The target is a DinB-like domain-containing protein from Chloroflexota.

Target sequence: MNTFLQQHGEVYHETQVMREQLMDILSDSDLAFTPGGSNPTLGEICKEMGEVEYAYIGSLKLLKMDWSYRNPEAGLAGSVAQLKAWYSKLDEQLKVTMEGLTDEDLTKMIDRGWSLPVATQLHIYREALLIYAGKIAVYVKTMGKTMPPQMQSWIG

Starting minibinder sequence: MISEEELKERVRRTLIEEFGLSPEEAERALEFLELMGFFSPRDPNVAIVPEGYIFVLRDENGNVLDLVILKRDEPDFEKKDDEYYKKFSELF

Computed backbone of the complex, before any changes:
Amino acid sequence: MNTFLQQHGEVYHETQVMREQLMDILSDSDLAFTPGGSNPTLGEICKEMGEVEYAYIGSLKLLKMDWSYRNPEAGLAGSVAQLKAWYSKLDEQLKVTMEGLTDEDLTKMIDRGWSLPVATQLHIYREALLIYAGKIAVYVKTMGKTMPPQMQSWIG
Amino acid sequence: MISEEELKERVRRTLIEEFGLSPEEAERALEFLELMGFFSPRDPNVAIVPEGYIFVLRDENGNVLDLVILKRDEPDFEKKDDEYYKKFSELF
Repeated sequence: MNTFLQQHGEVYHETQVMREQLMDILSDSDLAFTPGGSNPTLGEICKEMGEVEYAYIGSLKLLKMDWSYRNPEAGLAGSVAQLKAWYSKLDEQLKVTMEGLTDEDLTKMIDRGWSLPVATQLHIYREALLIYAGKIAVYVKTMGKTMPPQMQSWIG
Repeated sequence: MISEEELKERVRRTLIEEFGLSPEEAERALEFLELMGFFSPRDPNVAIVPEGYIFVLRDENGNVLDLVILKRDEPDFEKKDDEYYKKFSELF
């Protein structure tokens, strides 16, 4: 187990749990919700979250960041079942990637327009999850749904 | 029919010869693509690296029919990208 997972593995997992619990309370019709204006639908946000995770996994393996991936699966942004299946695959792929990192790997540099260590990239992905959780909390409250437990605890 | 080993070798050659990756970079890309299921008859059937796209067309049994490579600097990139993504979305 590398130093990053020893120090941060638990909080990393707790951060990932928020998305799992969110999927457990949503229906397909909820994914069509938007608060209006230029805001995306909840389903579009959920699809983006998976595409972001894919990009981060790629950056850890390729040492370069590429934002162009889009999941071509039809109906994904409108299906809780499809999103859950995809997230389960992504979370396993991320887990395998993170567990395979040596402490030397944590110091290797990733090019994302400027250069930063793998360890920093891992922190930044967790921050992205927190930003999504904050954004989604507004949607959940506006829809009048009960906040999932971990989101209630950490985001409110 | 292309075997999984033959597909990997074609992709390795493409990454080096067409996309200009070093052998080390190509091996990292192959590891990523293998992890993400690119070489199996599962989703996704498209791989995106900074240098371009690699699409695998499969039949209903998962056999590889074709390998389509699209470089980012290729003429009509946006049009070709849309055409290939549409084809892959129809397989789901």

All structures and binding outcomes described here came from computational prediction, and none was measured.

The first design carried D81L and ranked higher than the starting sequence, so it became the baseline. Position 81 sits in the binder's third helix, where neither the original aspartate nor the new leucine kept a steady contact with the target. Elsewhere, the binder's Tyr53 gained a hydrogen bond to the backbone of target Ser68. Trading a charge for a hydrophobic side chain that favors helices may have settled this part of the binder, although any such effect was indirect.

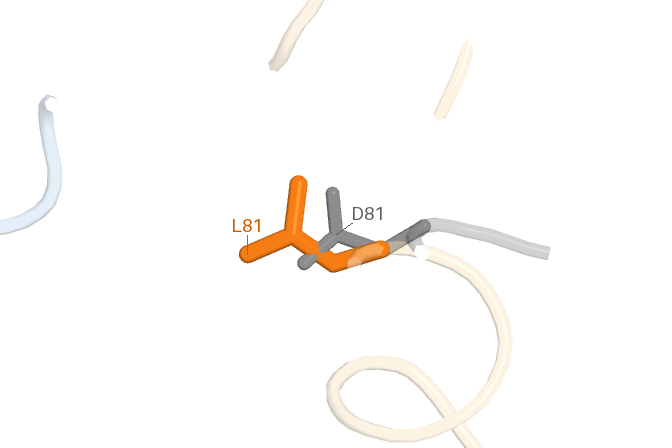
D81L in close-up, with the old side chain in gray and the new one in orange; target residues, blue in these views, are too distant to appear here. Each close-up shows one of several predicted models, with close polar atoms joined by dashes; the text counts only contacts that most of the models share.

With E51K+R72S, predicted affinity rose, and both substitutions were carried forward. Both positions lie in binder loops. Glu51 had formed a salt bridge with target Lys64, while Arg72 had paired with target Asp66 and hydrogen bonded to Ser68. Neither replacement held a steady contact, and the binder's Pro50 also left target Lys64. In exchange, binder Ile48 settled against target Tyr54 and Asp66, and binder Tyr53 found the backbone of target Tyr69. Giving up exposed salt bridges, which compete with water, may have let the binder's strands sit closer. The credit could not be divided between the two substitutions.

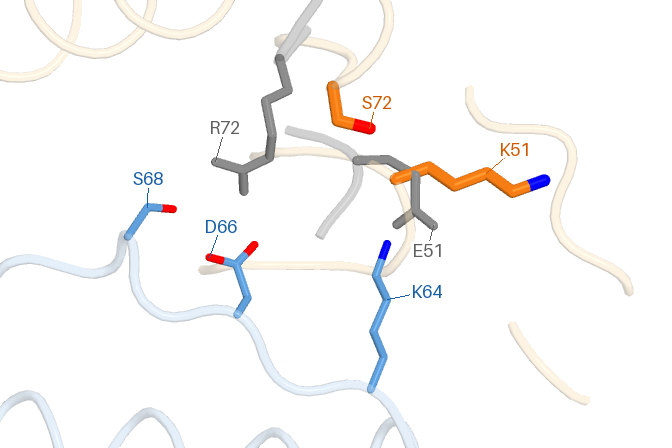
E51K+R72S, shown with target Lys64, Asp66 and Ser68.

Next came D43E+V46K, under which the modelled interface deteriorated sharply, and the pair was dropped. At binder loop position 43, glutamate preserved the salt bridge that aspartate had made with target Lys89. In the first strand, Val46 had rested against target Pro72, whereas lysine only grazed target Tyr54. The lost nonpolar contact made position 46 the likelier source of trouble, but this design alone could not separate the two changes.

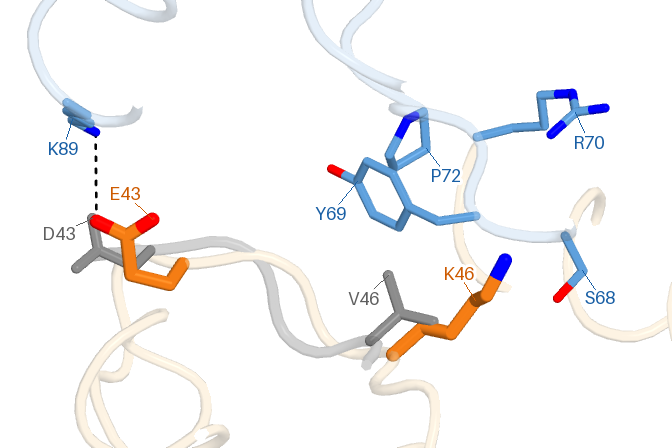
D43E+V46K, with target Ser68, Tyr69, Arg70, Pro72 and Lys89.

L35S ranked far below the baseline and was discarded. Leu35, in the binder's second helix, had lain against Gln93 and Val96 on a target helix, with a backbone hydrogen bond to Gln93. Serine kept that bond and added another to the same residue, but gave up the packing. Nearby, binder Arg28 lost its contact with target Leu63, and binder Glu31 lost its salt bridge to target Lys61. A small polar side chain apparently could not replace the surface that leucine had covered.

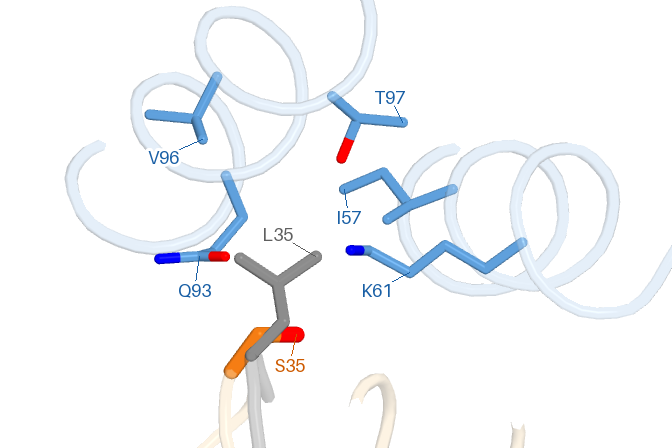
L35S among target Ile57, Lys61, Gln93, Val96 and Thr97.

One turn back along that helix, F32K caused a steep fall in predicted affinity and was not kept. The binder's Phe32 had nestled among target Tyr54, Ile57, Gly58, Lys61 and Leu62. With lysine there, the binder could no longer be placed on the target with confidence, so no new contacts could be read. Glycine's lack of a side chain leaves room on a helix for a flat aromatic ring. Lysine would probably fill that room poorly while bringing a positive charge into a largely nonpolar patch beside the target's Lys61.

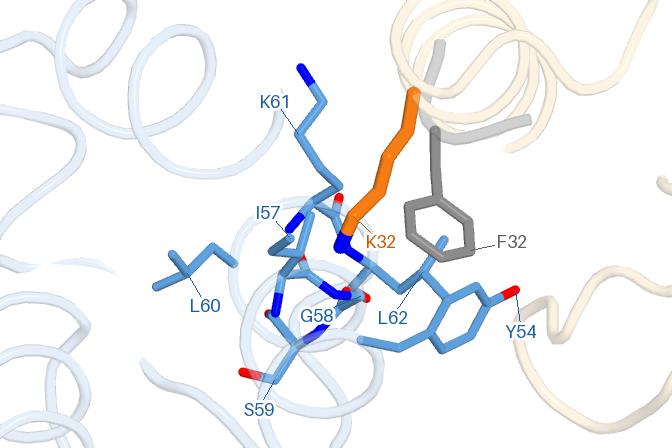
F32K laid onto the earlier design's pose, with target residues including Tyr54, Ile57, Gly58, Lys61 and Leu62.

D43E by itself left the ranking essentially unchanged, and the baseline retained aspartate. Either acid reached target Lys89, so this binder loop seemed able to absorb the extra methylene group. The result also clarified the earlier double substitution: its large loss most likely came from V46K, alone or in combination with the glutamate.

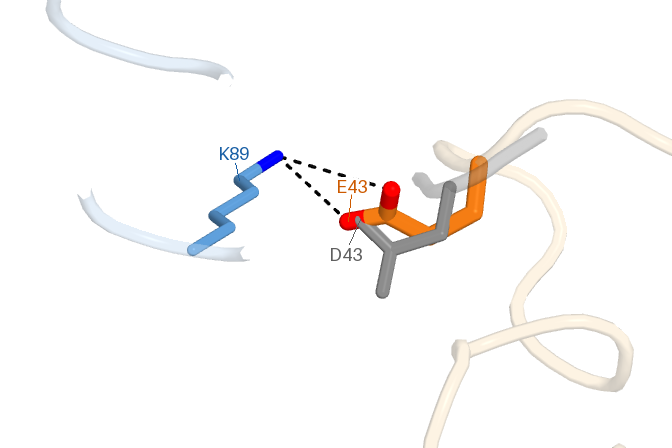
D43E beside target Lys89.

Predicted affinity also held about level with F88Y, which was not adopted. Phe88, in the binder's third helix, had touched target Pro72, while tyrosine made no steady contact. The contact between binder Arg28 and target Leu63 disappeared as well. Since the design tolerated both losses, neither contact appeared essential, and the added hydroxyl group brought no evident benefit.

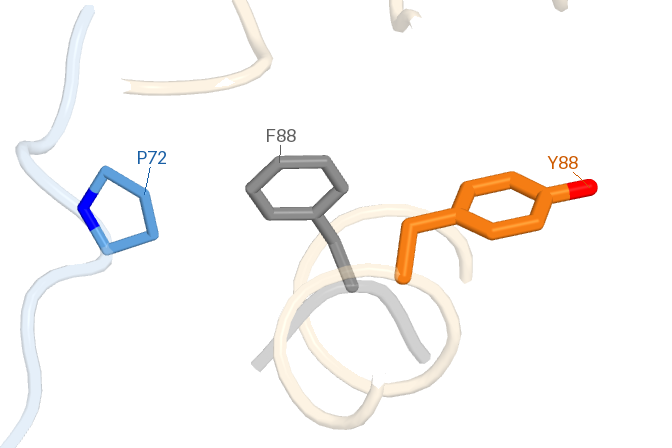
F88Y near target Pro72.

For L35I, the modelled interface was neither better nor worse to any clear degree, so leucine stayed. Isoleucine kept the packing and backbone hydrogen bond with target Gln93 and leaned against target Lys61 in place of Val96. The neighboring binder residue, Met36, gained its own backbone hydrogen bond to Gln93. Taken with the serine result, this suggested that position 35 needed hydrophobic bulk but allowed some freedom in its shape.

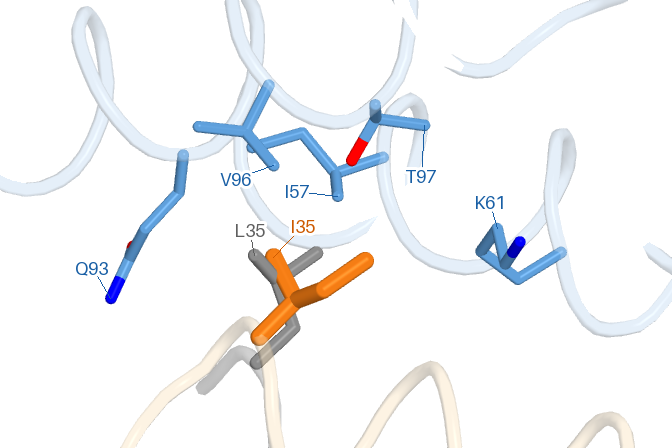
L35I, with target Ile57, Lys61, Gln93, Val96 and Thr97.

Y53Q improved the modelled interface and became the new baseline. From the binder's second strand, Tyr53 had lain against target Ser68 and hydrogen bonded to it, reaching the backbone of both Ser68 and Tyr69. Glutamine kept the hydrogen bonds to Ser68 but gave up the packing and the link to Tyr69. A shorter list of contacts did not explain the gain. One possibility is that a slim, flexible amide met the polar groups of this target loop more comfortably than a rigid ring.

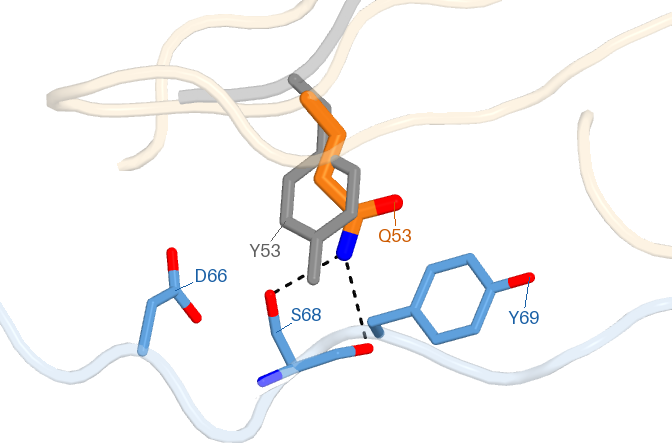
Y53Q alongside target Asp66, Ser68 and Tyr69.

S72R, which restored the starting residue in that binder loop, ranked much lower and was set aside. Ser72 had made no steady contact with the target, yet with arginine the complex had no reliable predicted arrangement. Arginine had earlier bridged to target Asp66, so it was not inherently incompatible with this site. The binder had since acquired Lys51 and Gln53, however, and its Ile48 had moved against Asp66. The long, charged side chain may no longer have suited those surroundings.

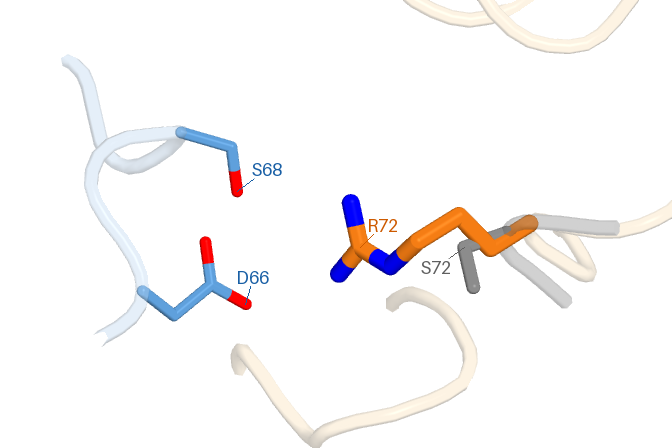
S72R superimposed on the earlier design's pose, with target Asp66 and Ser68.

Predicted affinity fell heavily with Y85K+F88L, and neither substitution was retained. Both sit in the binder's third helix. Tyr85 had hydrogen bonded to the backbone of target Arg70 and lain against Arg70 and Pro72, while Phe88 had by then only brushed Pro72. Neither replacement engaged the target steadily, and binder Ile48 lost its contacts with target Leu62 and Asp66. Tyrosine suits such a loop because its ring can cover a proline while its hydroxyl reaches the backbone. Its removal was the more plausible cause, though Y85K was never tested alone.

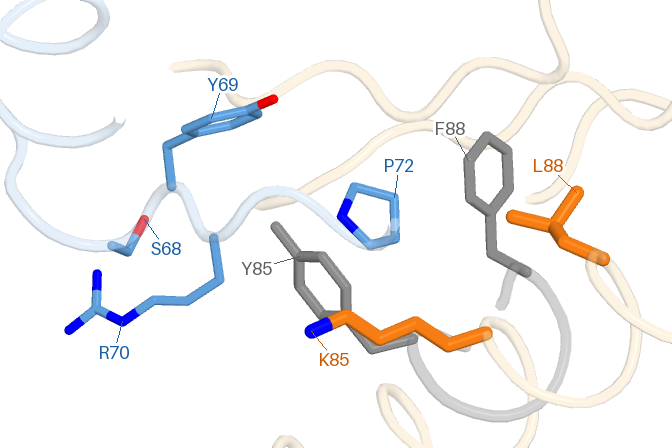
Y85K+F88L facing target Ser68, Tyr69, Arg70 and Pro72.

The design with A47K also left the baseline in place, as its modelled interface deteriorated badly. Ala47, in the binder's first strand, had made only glancing contact with target Tyr54, and lysine lay more fully against that ring. The added contact did not account for the loss. Because Tyr54 also supported binder Phe32, Met36 and Ile48, a long, charged side chain may have crowded this nonpolar cluster or been partly shut off from water.

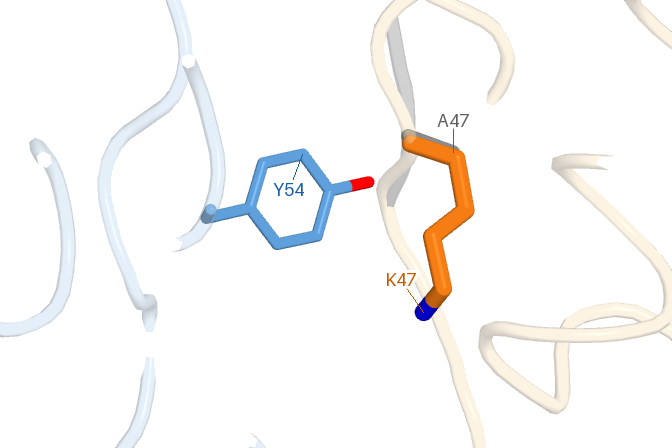
A47K next to target Tyr54.

V46T ranked about level with the baseline and was not carried forward. In this baseline, the binder's Val46 lightly touched target Tyr54, Tyr69 and Pro72, and threonine sat more snugly against the latter two. Threonine has nearly the same size and branched shape as valine, and both suit a strand. Set beside the design containing V46K, this suggested that the position accepted a little polarity as long as the side chain stayed compact and uncharged.

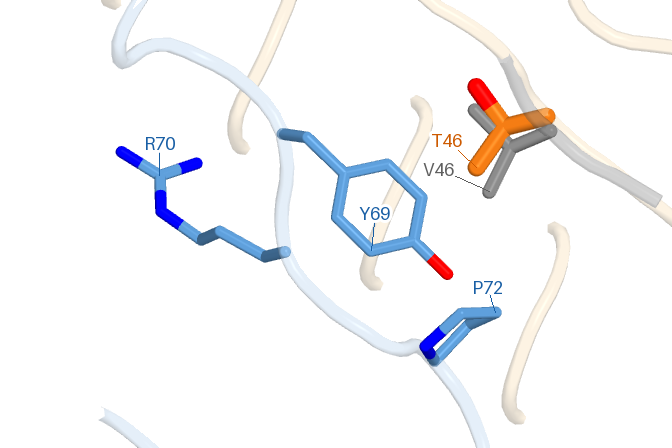
V46T with target Tyr69, Arg70 and Pro72.

L35Q brought a large drop in predicted affinity, and leucine again remained. Glutamine kept the backbone hydrogen bond and packing with target Gln93, and added hydrogen bonds to Gln93 and Thr97, but it no longer touched Val96. Isoleucine had lost Val96 without penalty, so that contact alone was an unlikely explanation. Across the variants at binder position 35, the better guide was polarity: serine and glutamine both added hydrogen bonds and both fared far worse, perhaps because those bonds did not repay the cost of shedding water.

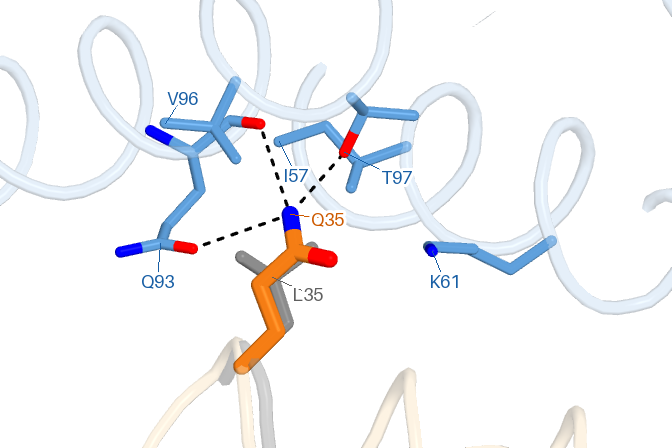
L35Q amid target Ile57, Lys61, Gln93, Val96 and Thr97.

With V56L, the modelled interface improved, and the substitution was kept. Position 56 lies in the binder's second strand, and neither valine nor leucine made steady contact with the target. The contacts therefore offered no explanation, although the larger side chain may have improved packing within the binder.

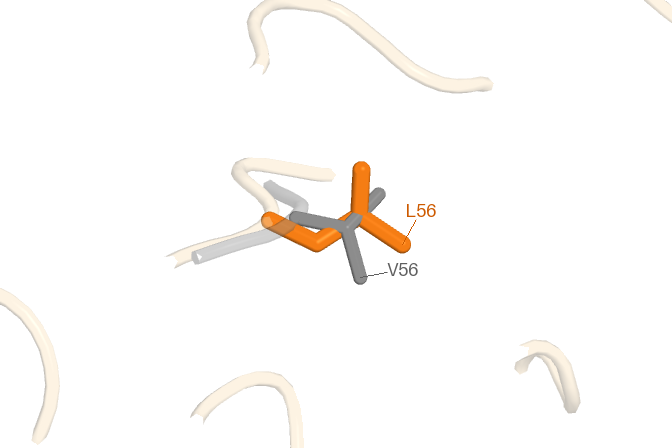
V56L in close-up, with no target residue near enough to be drawn.

That design was the best overall. It combined D81L+E51K+R72S+Y53Q+V56L, ranked far higher than the start and had a confidently predicted interface, in which binder Leu81 now touched target Ser68.

Final sequence: MISEEELKERVRRTLIEEFGLSPEEAERALEFLELMGFFSPRDPNVAIVPKGQIFLLRDENGNVLDLVILKSDEPDFEKKLDEYYKKFSELF

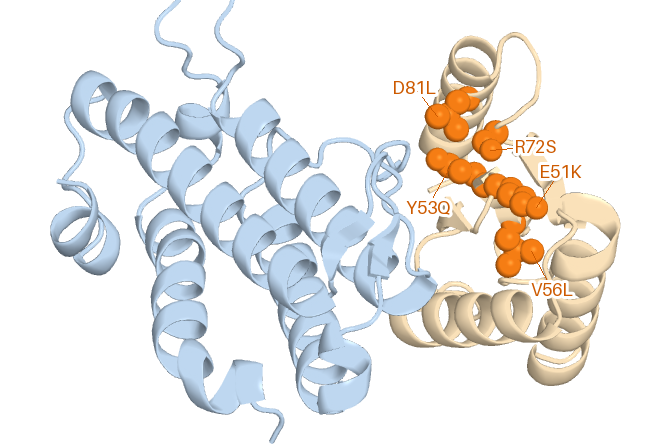
The final complex, with the target in pale blue, the binder in pale orange and the side chains that differ from the start as orange spheres.

For this target, the predictions favor a hydrophobic center. The binder's Phe32 covers the patch formed by target Tyr54, Ile57, Gly58, Lys61 and Leu62, flanked by binder Met36 and Ile48, which were never varied. Binder position 35 is best served by leucine or isoleucine against target Gln93. Along the target loop from Ser68 to Glu73, the favored binder residues are glutamine at 53 for hydrogen bonding, compact valine or threonine at 46, and probably tyrosine at 85, with Phe92 also resting on target Pro72. At the edges, binder Glu31 pairs with target Lys61, and either acid at binder position 43 pairs with target Lys89. Away from the main contacts, leucine is preferred at binder positions 56 and 81.

The predictions argue against polar side chains at binder position 35, lysine at 32 or 47 and probably at 46 or 85, and arginine at 72 once Lys51 and Gln53 are present. They favor preserving close nonpolar packing, even when a substitution offers an extra hydrogen bond or salt bridge.